Biochemist: Which surface does this nanobody cover? Its target is an Hpt domain-containing protein from Acidobacterium, possibly a single domain of it.

The target sequence is: MALDDEKLATIQIKLDAIWKASKPALLERLATLESSCGEWLDHPENEDARQTAHDAAHKLAGVLGTFGLARGSQIASEIERIVSTPGHEPLPQMPHLLAELREMIVVKQ

The starting nanobody is: QVQLQESGGGLVQPGGSLRLSCAASGSISRINAMGWYRQAPGKQREQVATITSKGRTYYADSVKGRFTISRDNAKNTVYLQMNSLKPEDTAVYYCNAWALLRSGRYVNSWGQGTQVTVSS

Structural biologist: It covers two helices and the neighboring loops. One helix carries the target's acidic E34, E39 and D42 around G38 and L41, while the other side of the site runs from E89 past P92 and P95 to L98 and A99. Numbering is sequential along each chain, with no antibody scheme. All structures and binding changes here come from a model's assessment of each variant, not from measurement.

Biochemist: Taking the starting design as the reference, what does W98->F in CDR3 do?

Structural biologist: This candidate is predicted to bind much better and becomes the reference. Tryptophan rests against the target's E34, P95 and L98. Phenylalanine keeps P95 and L98 and reaches G38 and L41, while the binder's Y106 picks up E34. The smaller ring probably fits more snugly into the nonpolar patch between the helices.

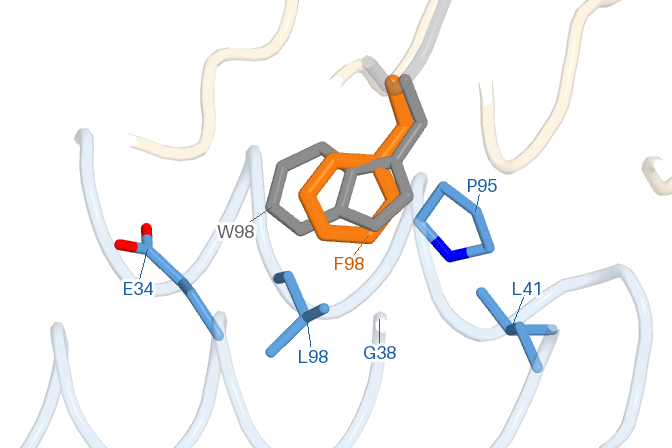
W98->F is shown with the old side chain gray, the new one orange, and target E34, G38, L41, P95 and L98 blue. Only one of the repeated predictions is pictured each time, with dashes for its possible hydrogen bonds; some don't hold up in repeat predictions, and the text doesn't count them.

Biochemist: What about A33->F in CDR1?

Structural biologist: It is computed to be strongly unfavorable. Alanine lies against the target's P95, and with phenylalanine the binder cannot be placed reliably. There may be room for a methyl group here but not for a ring.

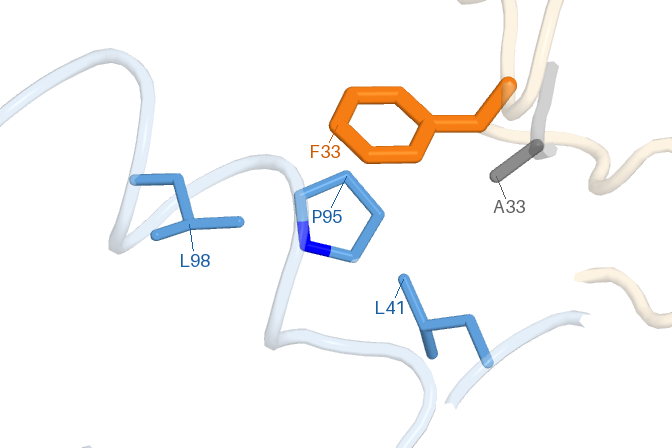
A33->F is shown with target L41, P95 and L98.

Biochemist: And Y106->K in CDR3?

Structural biologist: Predicted binding is much worse. Tyrosine lies across the target's E34, S35 and G38, whereas the lysine candidate has no dependable binding geometry. Despite the nearby acids, a flexible cation seems a poor substitute for a flat ring against this helix.

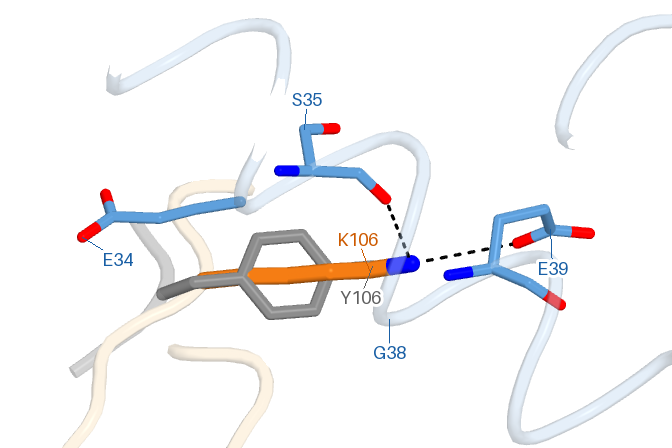
Y106->K appears beside target E34, S35, G38 and E39.

Biochemist: How does N108->H, also in CDR3, fare?

Structural biologist: It is predicted to bind better, so it joins F98 in the reference. Asparagine hydrogen-bonds to the backbone of the target's P95 and touches A99. Histidine instead hydrogen-bonds to target E34 and sits against L98 and A99. Its ring offers both a polar edge and a packing face, which may outweigh the lost contact between binder T50 and target P92.

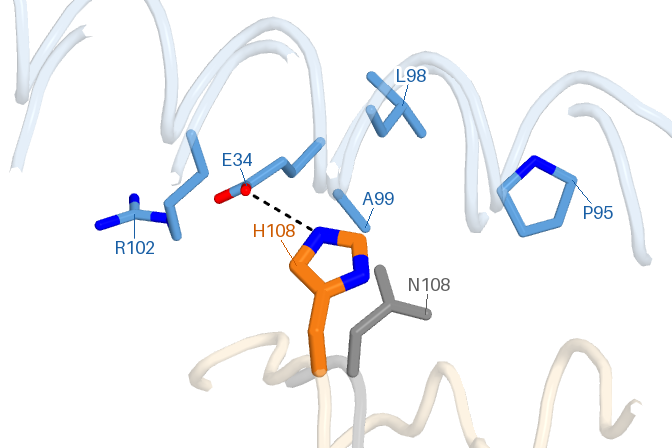
N108->H is drawn with target E34, P95, L98, A99 and R102.

Biochemist: What happens with Y58->N in CDR2?

Structural biologist: That mutation is computed to be unfavorable. Both side chains meet the target's P92 and Q93, and the binder's R56 even gains a contact with P92, so the contacts do not explain the decline.

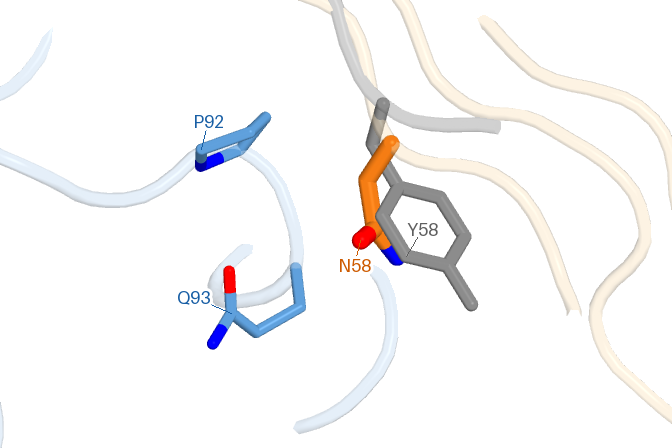
Y58->N is shown beside target P92 and Q93.

Biochemist: And F98->S in CDR3?

Structural biologist: The candidate is predicted to bind much worse. In the reference, phenylalanine touches the target's E34, G38, L41, P95 and L98; serine retains only P95. The binder shifts, bringing its N32 against target L41 and D42 and its Q47 against target Q93. Meanwhile, binder R30, A33 and S53 lose their links to target E39, P95 and D42, respectively. The ring appears to seat the surrounding interface as well as filling its own patch.

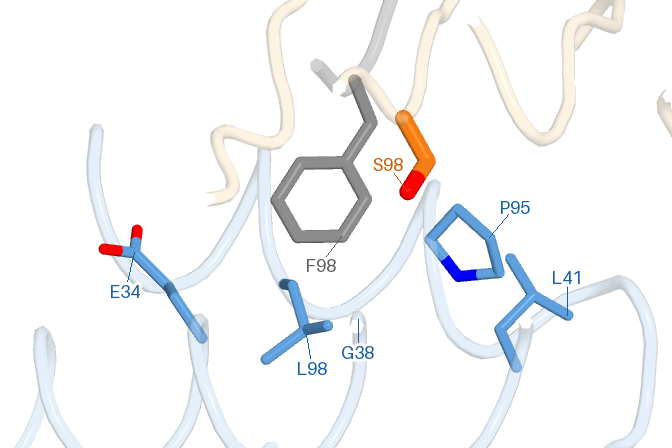
F98->S appears among target E34, G38, L41, P95 and L98.

Biochemist: What does R30->K in CDR1 do?

Structural biologist: Predicted binding is essentially unchanged, and the reference keeps arginine. Either residue forms salt bridges with the target's E39 and D42 and leans on D42, suggesting that the positive charge matters more than the group carrying it.

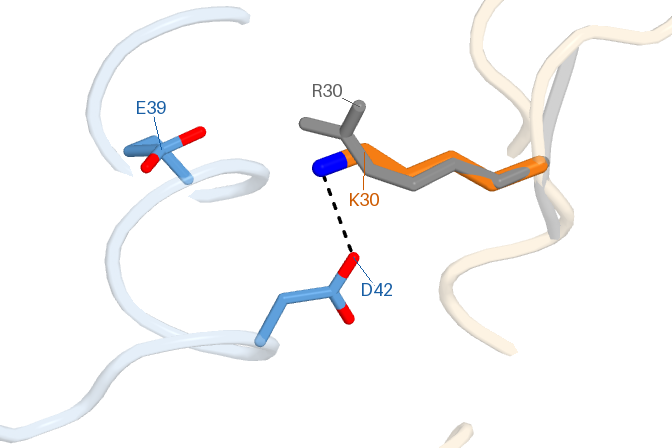
R30->K is drawn with target E39 and D42.

Biochemist: How about T52->M in CDR2?

Structural biologist: It is predicted to bind worse. Threonine touches the target's P92. Methionine also reaches L41 and P95, and binder R56 gains a hydrogen bond to the backbone of target P90. Those additions do not account for the result, though confining a long, flexible side chain may carry a cost.

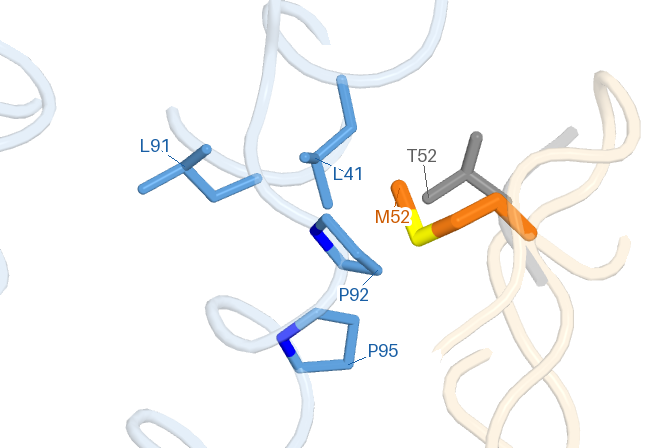
T52->M is shown with target L41, L91, P92 and P95.

Biochemist: What comes of N32->E/R56->Q/H108->Y, with a mutation in each CDR?

Structural biologist: Together they are computed to be unfavorable. Binder N32 hydrogen-bonds to the target's D42 and G38 backbone; glutamate touches G38, L41 and D42 but loses those bonds and puts like charges close together. Binder Q56 replaces a salt bridge to target E89 with hydrogen bonds to E89 and the P90 backbone. Binder Y108 meets target P95 and A99, giving up histidine's hold on E34 and L98. Charge repulsion is plausible, but no single mutation can be blamed.

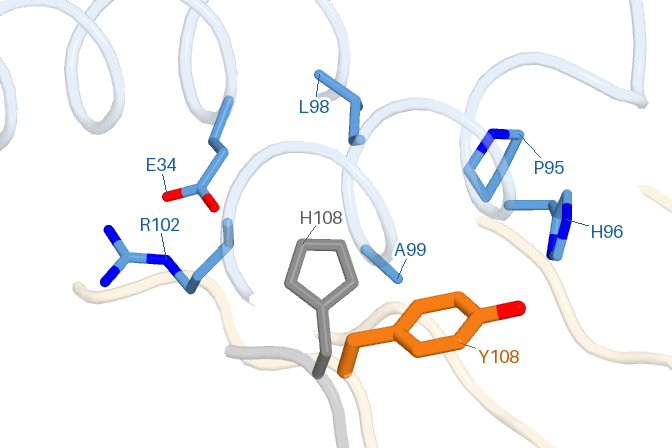
H108->Y appears with target E34, P95, H96, L98, A99 and R102.

Biochemist: And Y106->F in CDR3?

Structural biologist: This candidate is predicted to bind worse. The ring still covers the target's S35 and G38, but the contact with E34 goes, as does the hydrogen bond that tyrosine makes to E39 in the reference. That points to a useful role for the hydroxyl.

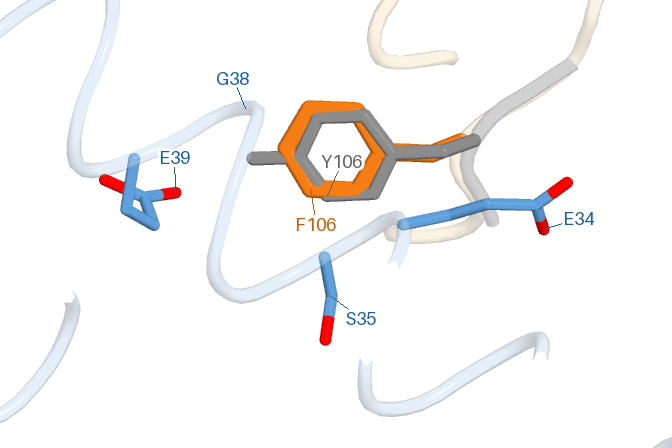
Y106->F is drawn beside target E34, S35, G38 and E39.

Biochemist: What about K54->A in CDR2?

Structural biologist: The computed effect is unfavorable. Lysine rests on the target's D42 and hydrogen-bonds to its backbone, while alanine only grazes L41. It is presumably too short to engage this edge of the site, and its side chain cannot donate a hydrogen bond.

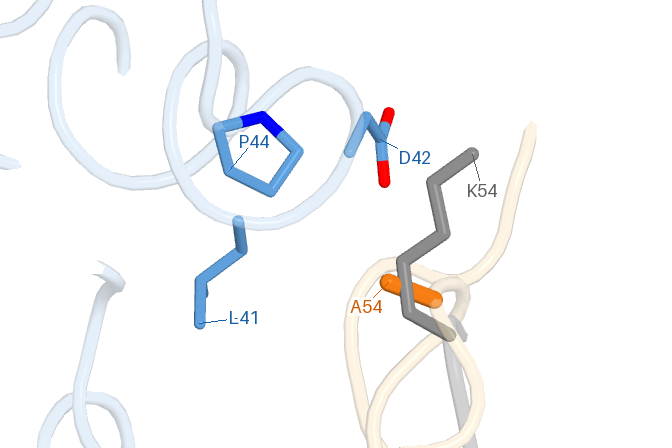
K54->A is shown with target L41, D42 and P44.

Biochemist: How does Y58->F/A99->V/H108->N, across CDR2 and CDR3, compare?

Structural biologist: It is predicted to bind much worse. Binder F58 preserves tyrosine's contacts with target P92 and Q93, and binder position 99 has no consistent target contact as alanine or valine. Binder N108 keeps target A99 but loses L98 and the hydrogen bond to E34. Undoing the earlier histidine mutation probably contributes, though the other mutations may share the cost.

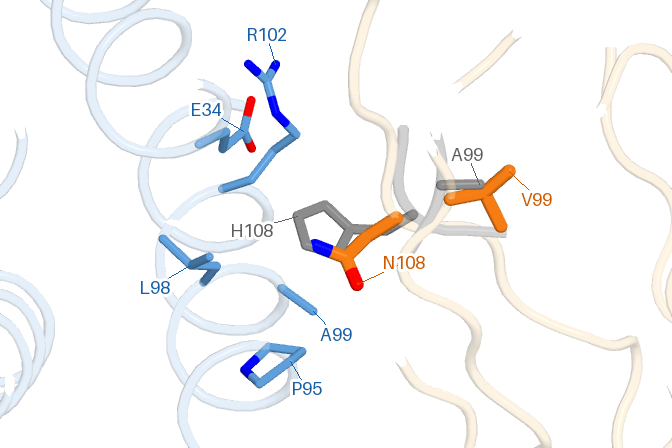
H108->N/A99->V appears with target E34, P95, L98, A99 and R102.

Biochemist: What does T52->E in CDR2 give?

Structural biologist: It is computed to be strongly unfavorable. Glutamate touches the target's P92 as threonine does, while binder R56 gains a contact with target P90 and a hydrogen bond to the L41 backbone. The contacts offer no clear cause. Like methionine, glutamate may be too long here, and it also brings negative charge toward an acidic surface.

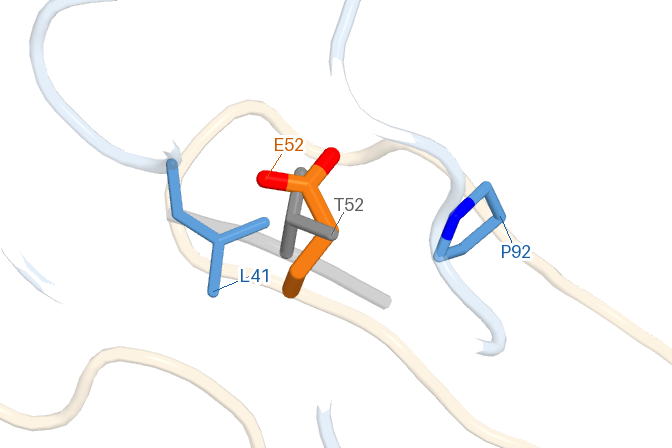
T52->E is drawn with target L41 and P92.

Biochemist: And K54->R/Y58->G/L100->K, across CDR2 and CDR3?

Structural biologist: This candidate is predicted to bind better, and all three mutations enter the reference. Binder R54 loses lysine's backbone hydrogen bond but stays against target D42, reaches P44 and forms a salt bridge with E89. Binder K100 pairs with target E39, where leucine has no lasting contact. Binder G58 merely brushes target P92, giving up tyrosine's packing there and on Q93. The new salt bridges plausibly outweigh that loss, but the gain belongs to the combination.

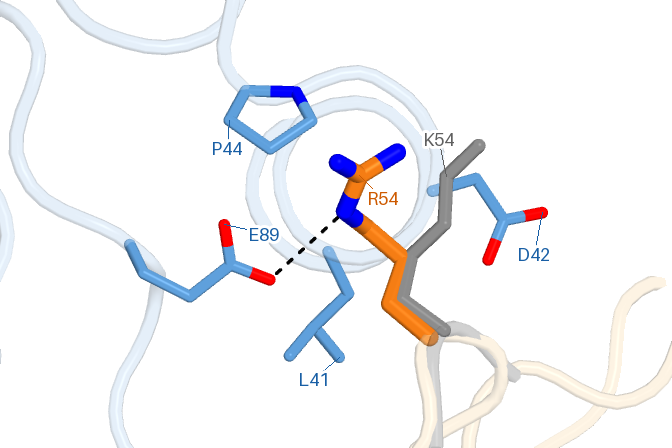
K54->R is shown with target L41, D42, P44 and E89.

Biochemist: Against that reference, what does R54->Y do?

Structural biologist: Predicted binding is much worse. Tyrosine keeps the target's D42 but loses P44 and the E89 salt bridge. Binder R30 also loses its bridge to target E39, and binder R56 its contact with E89. A bulky neutral ring apparently cannot stand in for the cation and may unsettle its neighbors.

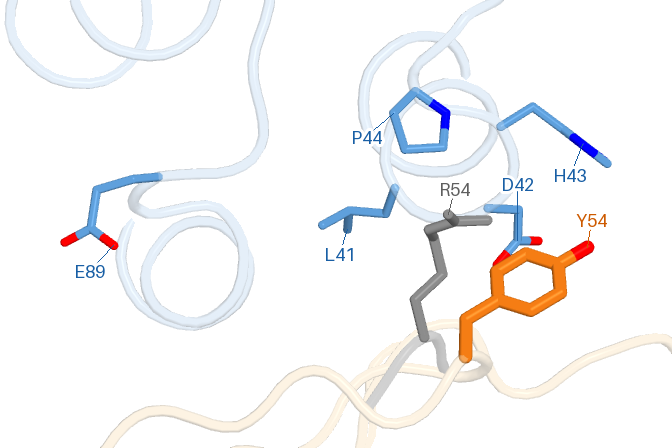
R54->Y appears beside target L41, D42, H43, P44 and E89.

Biochemist: How about F98->K in CDR3?

Structural biologist: That is computed to be strongly unfavorable. Phenylalanine spans the patch around the target's G38, L41, P95 and L98, but lysine yields no trustworthy placement from which to read contacts. Burying a charge among those nonpolar residues would likely be costly.

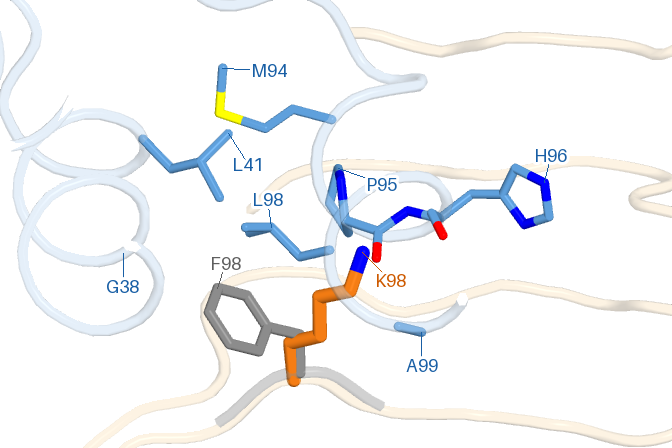
F98->K is laid onto the earlier design's pose, with target residues including G38, L41, P95 and L98.

Biochemist: What happens with R54->P in CDR2?

Structural biologist: The candidate is predicted to bind worse. Proline touches the target's L41 in place of arginine's contacts with D42, P44 and E89. Its lack of reach and charge is a likely reason.

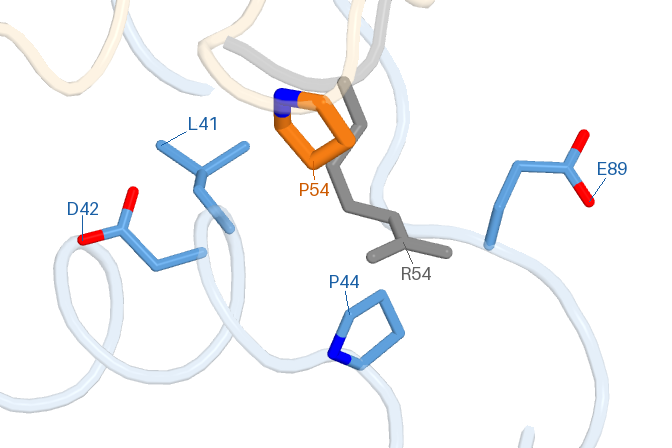
R54->P is drawn with target L41, D42, P44 and E89.

Biochemist: And R54->S?

Structural biologist: It is computed to be unfavorable. Serine only skims the target's L41, leaving D42, P44 and E89 behind. Binder T52 gains a contact with L41, but binder R30 loses its salt bridge to target E39. A small polar group seems unable to replace a long, positive one.

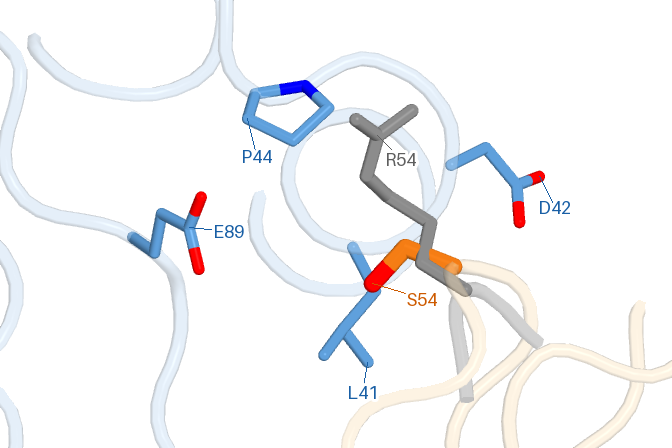
R54->S is shown beside target L41, D42, P44 and E89.

Biochemist: Which candidate is best overall?

Structural biologist: The one carrying K54->R/Y58->G/W98->F/L100->K/N108->H. It is predicted to bind much better than the starting nanobody, and its interface is modelled with confidence.

Its sequence is: QVQLQESGGGLVQPGGSLRLSCAASGSISRINAMGWYRQAPGKQREQVATITSRGRTGYADSVKGRFTISRDNAKNTVYLQMNSLKPEDTAVYYCNAFAKLRSGRYVHSWGQGTQVTVSS

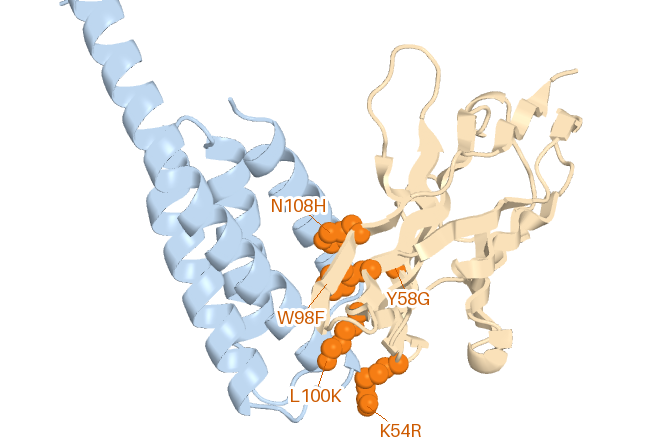
The whole final complex shows the target in pale blue, the binder in pale orange, and side chains that differ from the start as orange spheres.

Biochemist: So what does this target want from a binder?

Structural biologist: The predictions favor an aromatic center with positive charges around it. At binder position 98, phenylalanine suits the patch formed by target G38, L41, P95 and L98 far better than tryptophan, serine or lysine. Binder Y106 supplies a ring against the helix and a hydroxyl for target E39, while binder H108 combines packing with a hydrogen bond to target E34.

Around that center, they favor arginine or lysine at binder position 30, facing target E39 and D42, and a long cation at 54, where arginine reaches target E89. Binder K100 fits this pattern, although it and G58 are supported only as part of a combination. Binder N32 and S53 offer neutral hydrogen bonds to target D42. In the framework, Y37 and Q47 meet target H96 and R45 pairs with target E103, but no candidate tests them.

The predictions argue against enlarging the binder's A33 or T52, removing the rings at 98 or 106, or neutralizing 54, and more tentatively against adding acidic side chains near this already acidic surface.